An antibody Fv against a DUF4351 protein from Rosistilla oblonga

The starting design is an antibody Fv that sits across a largely helical patch on a DUF4351 domain-containing protein from Rosistilla oblonga. All structures and binding outcomes here are computed predictions, not laboratory measurements.

Target: MPTIAEEWKEEGRQEGRQEGRQEGAMIGQVLAYQQFLGRPTSGEEALLAMESGELRALFQQLDAEFRKLRR

Starting design: VH: EVQLVESGGGLVQPGGSLRLSCAASGFTVSDRSIHWVRQAPGKGLEWVASIRASVGSTYYADSVKGRFTISADTSKNTAYLQMNSLRAEDTAVYYCARQGDSDSGGGFYYWGQGTLVTVSS VL: DIQMTQSPSSLSASVGDRVTITCRASQSNVIGLAWYQQKPGKAPKLLIYSFSNLASGVPSRFSGSRSGTDFTLTISSLQPEDFATYYCQQLGITLLRTFGQGTKVEIK

The two are predicted to dock like this:
């Protein structure tokens, strides 16, 4: 039977994995947009170092450019 | 209230070393990217280095790469700039800085008061 | 690194004038652009972030714009307290940052 402390540790690991998957998905989307639009790549390491607001701003900028091309 | 306070500046000979501190309050230093920006007397601003301690990432301007090391100590809520092999052109006021709380797109809203480093024989 | 060329290096204007300061990036991969005001002996103050967003507490006479690799700070009606040096700062896709060399604004 897991202790309360063991349960809290597992909950922390689950939350960390979920946040990493969400950031990983956005990083992947940014890389794909950079490739599609012919932009230089940031590289995964730099994207991982971005604060969430910076990464979101870059994603939104690239997404807007992509949507303009589809019109 | 977010505050950044630099310390550790002073007079040092060329080839010498100095460590600057950026003491943070109002937030946890490992949660945000901390930046060093310098300004030589009568000159413009130059970005120097950054650290995001929570992910272990550091970046340096070419002018200081290999000579300066940025670090953070979460237990003291402080970032550091270790400056080695100092040159006269490193003479400057050194600021630490941080981005704003919400979607600031990389703009530095918070600045310390600066600490003067003089590299002279 | 992305080079930022800021112009003019200095200007002189009267209270009420419209003032325009320009930065040009050497490459098109700028993902963020900020403008700062600095008065002698003080740390820089953020005016504009993300190309055109006004920072908290900054008067609405300040605005920023982008056209390709050209970035513009505009002061619609210059005030006596706007005497300062202005800097642009870019954020590149690799997290490196570069400042323009500055524009000193003098009030006639």
């Amino acid at each position: 039977m897991p202790t309360i402390a063991e349960e809290w540790k597992e909950e922390g690991r689950q939350e960390g994995r979920q946040e990493g998957r969400q950031e990983g998905a956005m990083i992947g989307q940014v890389l794909a947009y950079q490739q599609f639009l012919g932009r230089p790549t940031s590289g995964e390491e730099a994207l991982l170092a971005m604060e969430s607001g910076e990464l979101r701003a870059l994603f939104q900028q690239l997404d807007a450019e992509f949507r303009k091309l589809r019109r | 209230e977010v505050q950044l306070v630099e310390s550790g500046g002073g007079l040092v000979q060329p080839g010498g070393s100095l460590r600057l501190s950026c003491a943070a309050s109002g937030f946890t230093v490992s949660d945000r990217s901390i930046h060093w920006v310098r300004q030589a007397p009568g000159k413009g601003l130059e970005w120097v280095a950054s650290i995001r301690a929570s992910v272990g990432s550091t970046y340096y301007a070419d002018s200081v790469k290999g000579r300066f090391t940025i670090s953070a100590d979460t237990s003291k809520n402080t970032a550091y700039l270790q400056m080695n092999s100092l040159r006269a052109e490193d003479t400057a006021v050194y600021y630490c800085a941080r981005q704003g709380d919400s979607d600031s797109g990389g703009g530095f809203y918070y600045w310390g008061q600066g600490t003067l480093v003089t590299v002279s024989s | 690194d992305i080079q930022m060329t800021q112009s003019p290096s200095s200007l002189s204007a009267s209270v009420g004038d419209r003032v325009t300061i320009t930065c040009r990036a050497s490459q098109s991969n700028v993902i963020g652009l900020a403008w700062y005001q600095q008065k002698p002996g003080k740390a820089p103050k953020l005016l504009i972030y993300s190309f055109s967003n006004l920072a908290s507490g900054v008067p609405s006479r300040f605005s920023g714009s982008r056209s390709g690799t050209d970035f513009t700070l505009t002061i619609s009606s210059l005030q006596p307290e706007d005497f300062a040096t202005y800097y642009c700062q870019q954020l590149g896709i690799t997290l490196l940052r570069t400042f323009g060399q500055g524009t000193k604004v003098e009030i006639k």

Numbering runs sequentially along each chain. Binder residues carry VH or VL, and unlabelled residues are the target's.

VH Arg32 and VH Ser33 hold the target's Glu51, while VH Gln99 and VL Arg97 hold Glu54. VH Arg52 hydrogen-bonds to the Met50 backbone, and hydrophobic side chains cover Pro40, Ala49, Met50 and Leu58. Each step is compared with the working design, the best so far.

What impact does VH Tyr59Ile + VL Ile93Ala have on binding? Result: predicted strength is about the same, and the working design stays. VH Ile59 gives up the tyrosine's contact with Ala49. VL Ala93 loses Pro40 but keeps its backbone hydrogen bond to Ser42, so the lost packing appears dispensable.

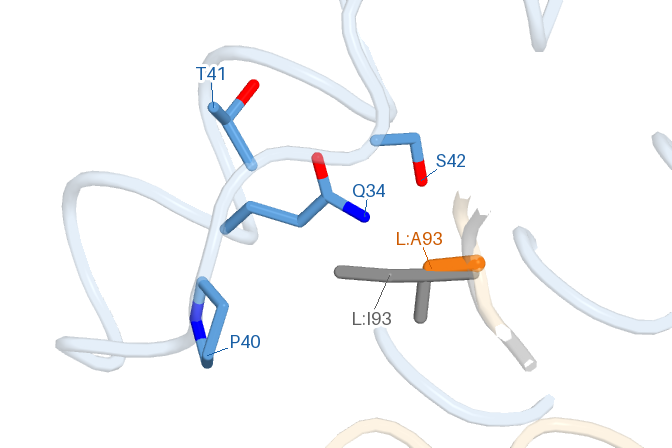
VL Ile93Ala near Pro40 and Ser42, with the old side chain gray, the new one orange and target residues blue. Dashes in these pictures mark polar contacts in a single prediction; the description keeps to bonds found in a majority of the models.

True or false: would VH Gln99Asn outperform the working design? Result: true, it is predicted to, and it becomes the working design. In CDR-H3, the glutamine hydrogen-bonds to Glu54 alone, whereas the shorter asparagine reaches both Glu51 and Glu54. Bridging the two carboxylates plausibly explains the gain. VH Arg52 also shifts from Glu51 toward Leu48 and Ala49, and VH Ser33 loses a hydrogen bond to Glu51.

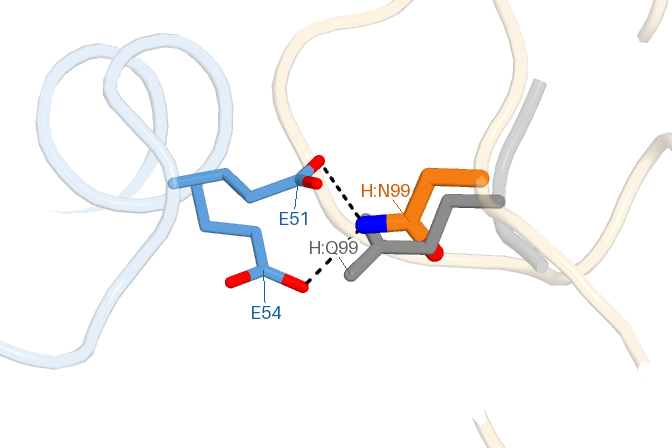
VH Gln99Asn beside Glu51 and Glu54.

Is VH Arg32Tyr + VH Ser33Asn likely to harm binding? Result: yes, the predicted harm is large, and the pair is dropped. These CDR-H1 positions supply a salt bridge and a backbone hydrogen bond to Glu51, and the variant cannot be placed reliably. Lost charge or added bulk could be responsible.

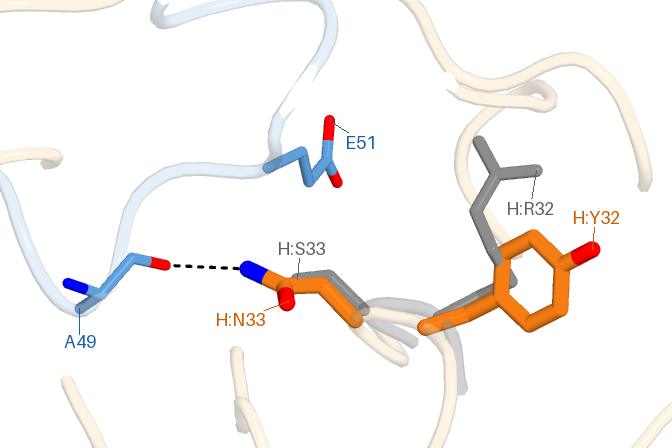
VH Arg32Tyr and VH Ser33Asn near Ala49 and Glu51.

True or false: would VL Phe51Leu + VL Leu91Ala boost affinity? Result: false, predicted affinity falls, and neither is kept. VL Phe51 rests against Gln61, which leucine only grazes, and VL Ala91 loses the leucine's faint contact with Glu54. Smaller side chains may leave the interface underfilled, though VH contacts rearrange too.

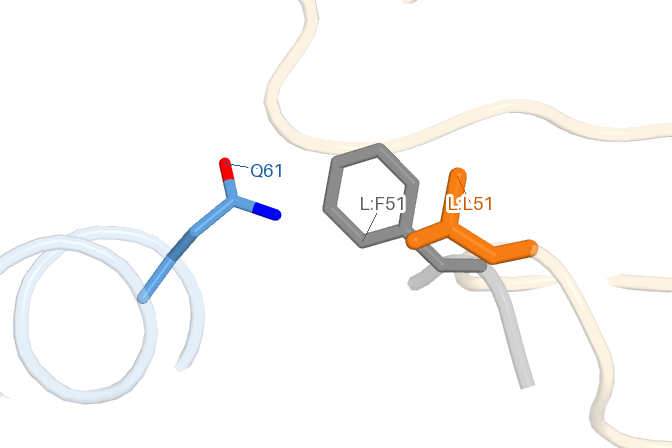
VL Phe51Leu beside Gln61.

How does VH Ser33Lys affect binding? Result: predicted strength decreases, so serine stays. A lysine near Glu51 sounds attractive, yet the variant's placement becomes uncertain. Serine fits against that glutamate and bonds through its backbone, perhaps leaving no room for a long side chain.

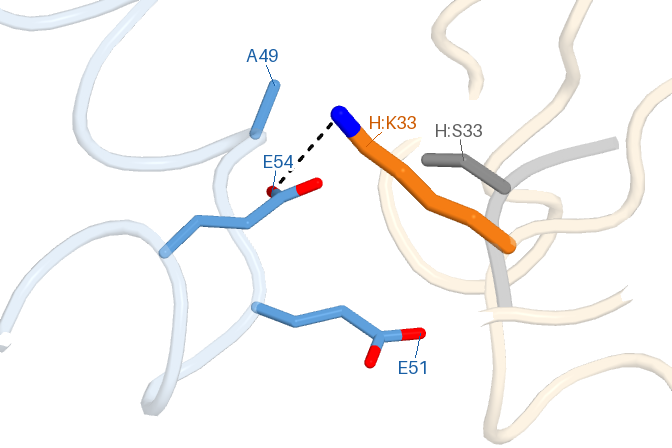
VH Ser33Lys near Ala49, Glu51 and Glu54.

True or false: would VH Arg52Met beat the working design? Result: false, it is predicted to fall far behind and is discarded. This CDR-H2 arginine forms a salt bridge with Glu23 and hydrogen-bonds to the backbone of Leu48 and Met50. Methionine offers length without charge or side-chain donors, which probably explains why no dependable binding position emerges.

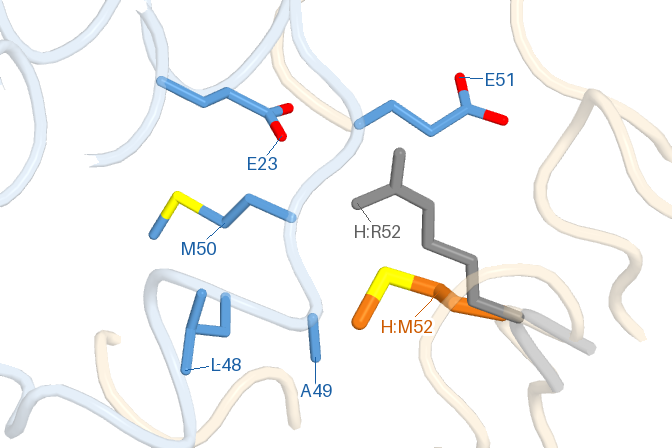
VH Arg52Met, laid onto the earlier design's pose, near Glu23, Leu48 and Met50.

Is VH Tyr59Met + VL Leu95Asn likely to be harmful? Result: no, the predicted benefit is large, and both enter the working design. Flexible VH Met59 touches Ala46 as well as Ala49. In CDR-L3, VL Asn95 covers Ala46, Ala49 and Met50 just as leucine does, but brings a polar amide. These modest contact changes do not fully explain the gain, and neither substitution can take sole credit.

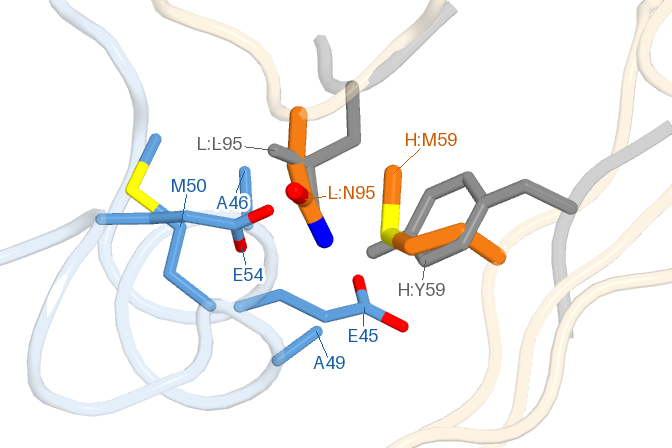
VH Tyr59Met and VL Leu95Asn around Ala46, Ala49 and Met50.

True or false: would VH Ser57Lys + VH Gly106Asn raise affinity? Result: false, predicted affinity stays level, and the pair is set aside. VH Lys57 keeps the serine's contact with Ala49 and adds Leu48 and a salt bridge to Glu45. VH Asn106 leans on Glu54, which glycine only brushes. Extra contacts need not pay, perhaps because ordering a lysine and desolvating its charge have a cost.

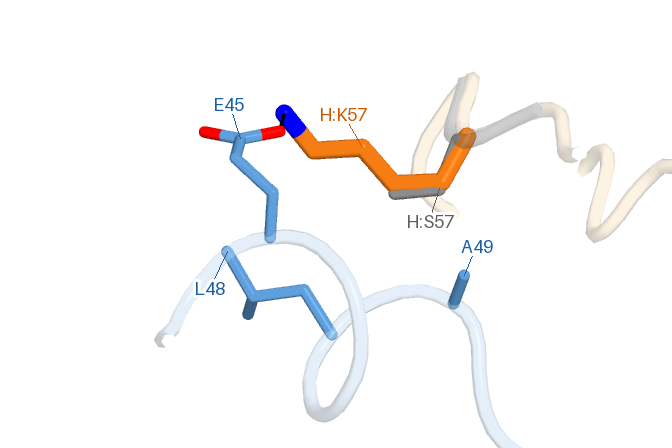
VH Ser57Lys near Glu45, Leu48 and Ala49.

What does VL Ser52Thr do to binding? Result: predicted strength is essentially unaffected, and serine remains. Neither side chain makes lasting contact with the target from this CDR-L2 position, so the added methyl presumably has nothing to meet.

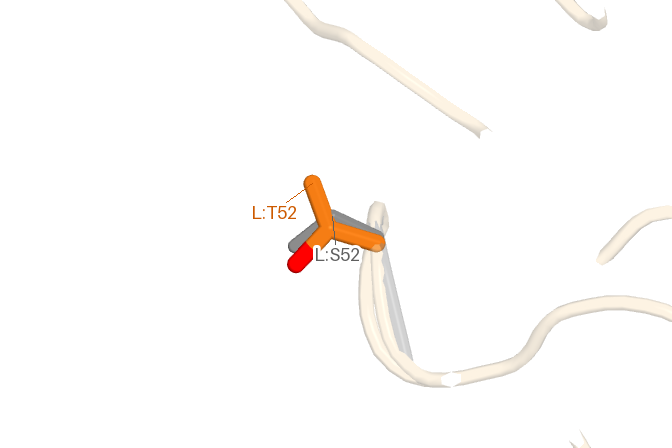
VL Ser52Thr, with no target residue close enough to be drawn.

True or false: would VH Gly106Tyr + VL Arg97His outperform the working design? Result: false, it is predicted to underperform and is not kept. VH Tyr106 adds packing against Glu54, but VL His97, shorter and mostly uncharged, loses the arginine's salt bridge to it. That loss is the likelier cause, though the tyrosine's bulk may contribute.

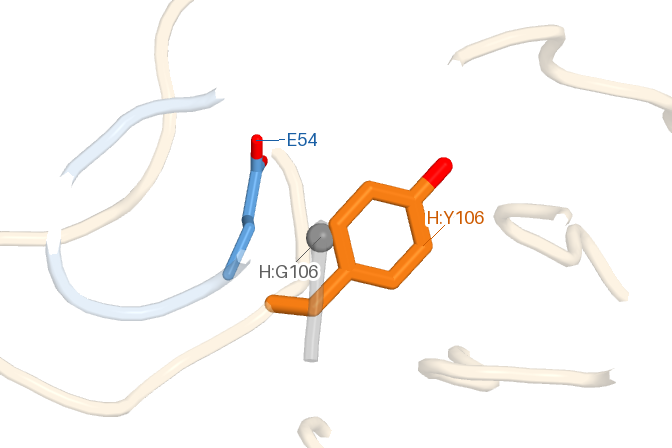
VH Gly106Tyr beside Glu54.

Is VH Asn99Leu + VL Asn95Leu likely to hurt binding? Result: yes, the predicted loss is large, and both asparagines stay. VH Leu99 lies against Glu51 and Glu54 without hydrogen-bonding to either, probably a poor trade beside charged groups. VL Leu95 keeps the same neighbours, while VH Met59 loses Ala49 and VL Ile31 loses Met50 and Gln61. The two substitutions' effects cannot be separated.

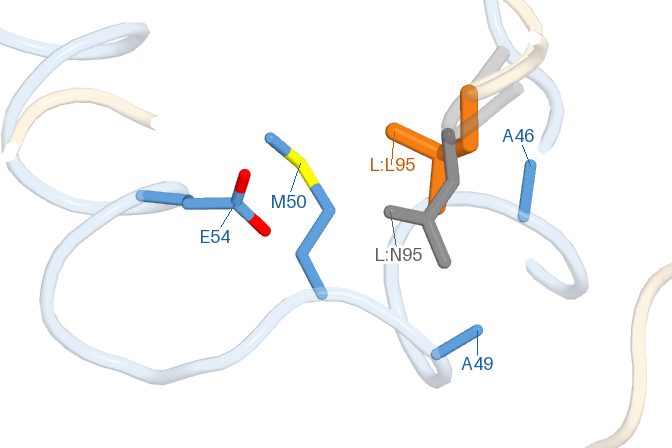
VL Asn95Leu near Ala46, Ala49 and Met50.

True or false: would VH Arg52Leu + VL Phe51Gln boost affinity? Result: false, predicted affinity drops sharply, and the working design stands. The variant has no trustworthy placement. VL Phe51 only skims Gln61 at this stage, so the earlier methionine result points toward the loss of VH Arg52's bonds to Glu23 and the target backbone.

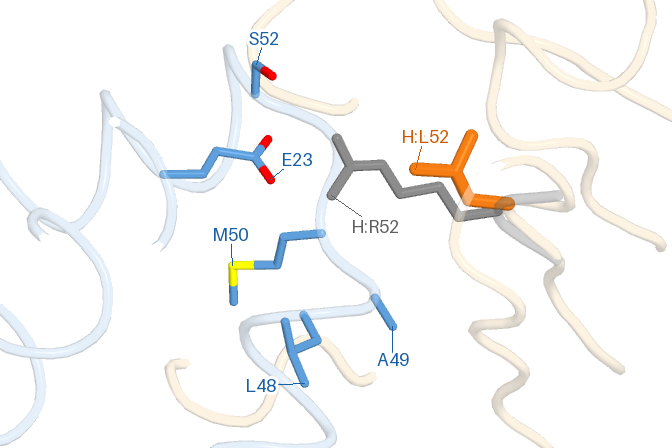
VH Arg52Leu, laid onto the earlier design's pose, near Glu23, Leu48 and Met50.

What is the impact of VH Gly105Pro? Result: predicted binding is about unchanged, and glycine stays. Proline turns a glancing contact with Glu54 into packing against Glu54 and Ala57, but VL Ile31 loses its backbone hydrogen bond to Gln61. The two changes may cancel.

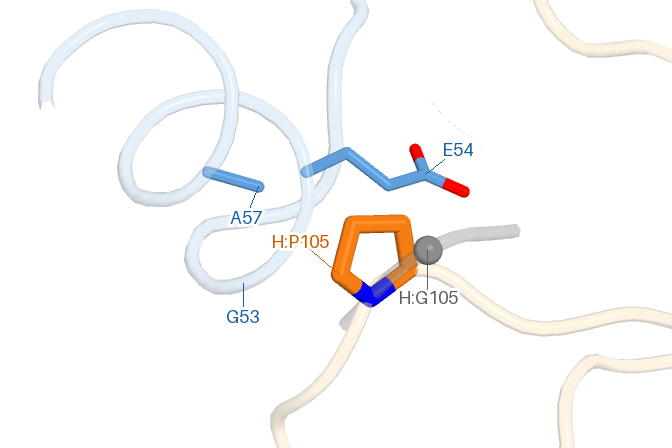
VH Gly105Pro near Gly53, Glu54 and Ala57.

True or false: would VL Ile31Val + VL Leu91Phe beat the working design? Result: true, it is predicted to, and both are carried forward. In CDR-L1, VL Val31 trades Met50 for Ala57 while keeping Leu58 and the backbone bond to Gln61. VL Phe91 packs against Glu54 as leucine does, with a broader face. Together they may fit this helix more snugly.

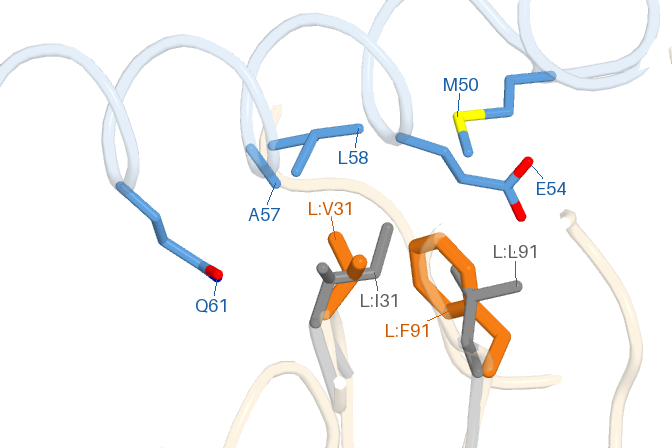
VL Ile31Val and VL Leu91Phe along Glu54, Ala57, Leu58 and Gln61.

Is VH Gly105Pro + VL Ile93Pro likely to be harmful? Result: no, it is predicted to be neutral, and the working design is unchanged. VH Pro105 sits more firmly on Gly53 and Glu54. VL Pro93 exchanges Pro40 for Leu58 and keeps the backbone bond to Ser42, as alanine did. New backbone bonds to Glu54 and Gln61 elsewhere bring no evident gain.

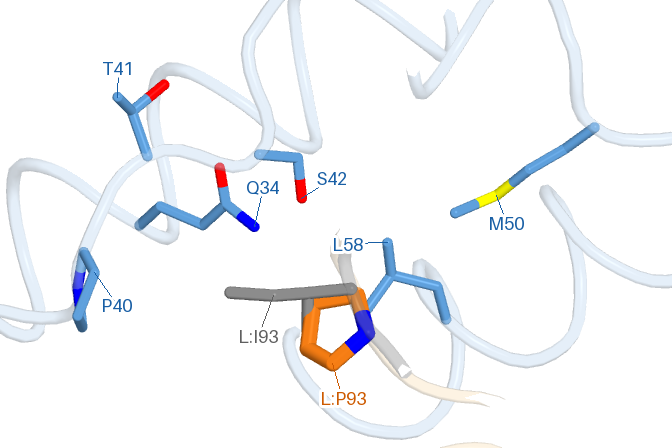
VL Ile93Pro near Pro40, Ser42 and Leu58.

The best design overall carries VH Tyr59Met + VH Gln99Asn + VL Ile31Val + VL Leu91Phe + VL Leu95Asn. It is predicted to bind far better than the start, with a confidently modelled interface.

Final design: VH: EVQLVESGGGLVQPGGSLRLSCAASGFTVSDRSIHWVRQAPGKGLEWVASIRASVGSTMYADSVKGRFTISADTSKNTAYLQMNSLRAEDTAVYYCARNGDSDSGGGFYYWGQGTLVTVSS VL: DIQMTQSPSSLSASVGDRVTITCRASQSNVVGLAWYQQKPGKAPKLLIYSFSNLASGVPSRFSGSRSGTDFTLTISSLQPEDFATYYCQQFGITNLRTFGQGTKVEIK

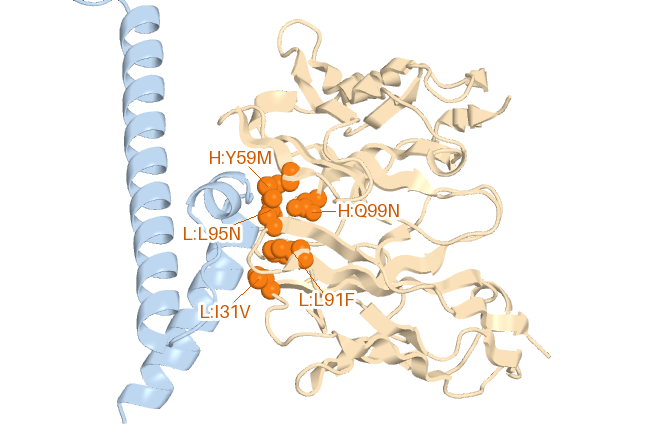
The whole final complex, with the target pale blue, the binder pale orange and side chains that differ from the start as orange spheres.

So what does this target want? The predictions favor charged and polar partners for its glutamates: VH Arg32 and a small VH Ser33 at Glu51, VL Arg97 at Glu54, and the short amide of VH Asn99 between them. They particularly favor VH Arg52, which ties Glu23 to the backbone of Leu48 and Met50.

Around Ala46, Ala49 and Met50, they favor flexible VH Met59 paired with VL Asn95, which in the final model also hydrogen-bonds to the Ala49 backbone. Along Glu54 to Gln61, they favor compact VL Val31 paired with aromatic VL Phe91. VL position 93 appears tolerant, with its backbone bond to Ser42 surviving each side chain tried.

The predictions argue against hydrophobic replacements for the glutamates' partners, against enlarging VH Ser33, and against shrinking VL positions 51 and 91 together. Extra contacts from VH positions 57, 105 and 106 bring no predicted advantage in the variants tried.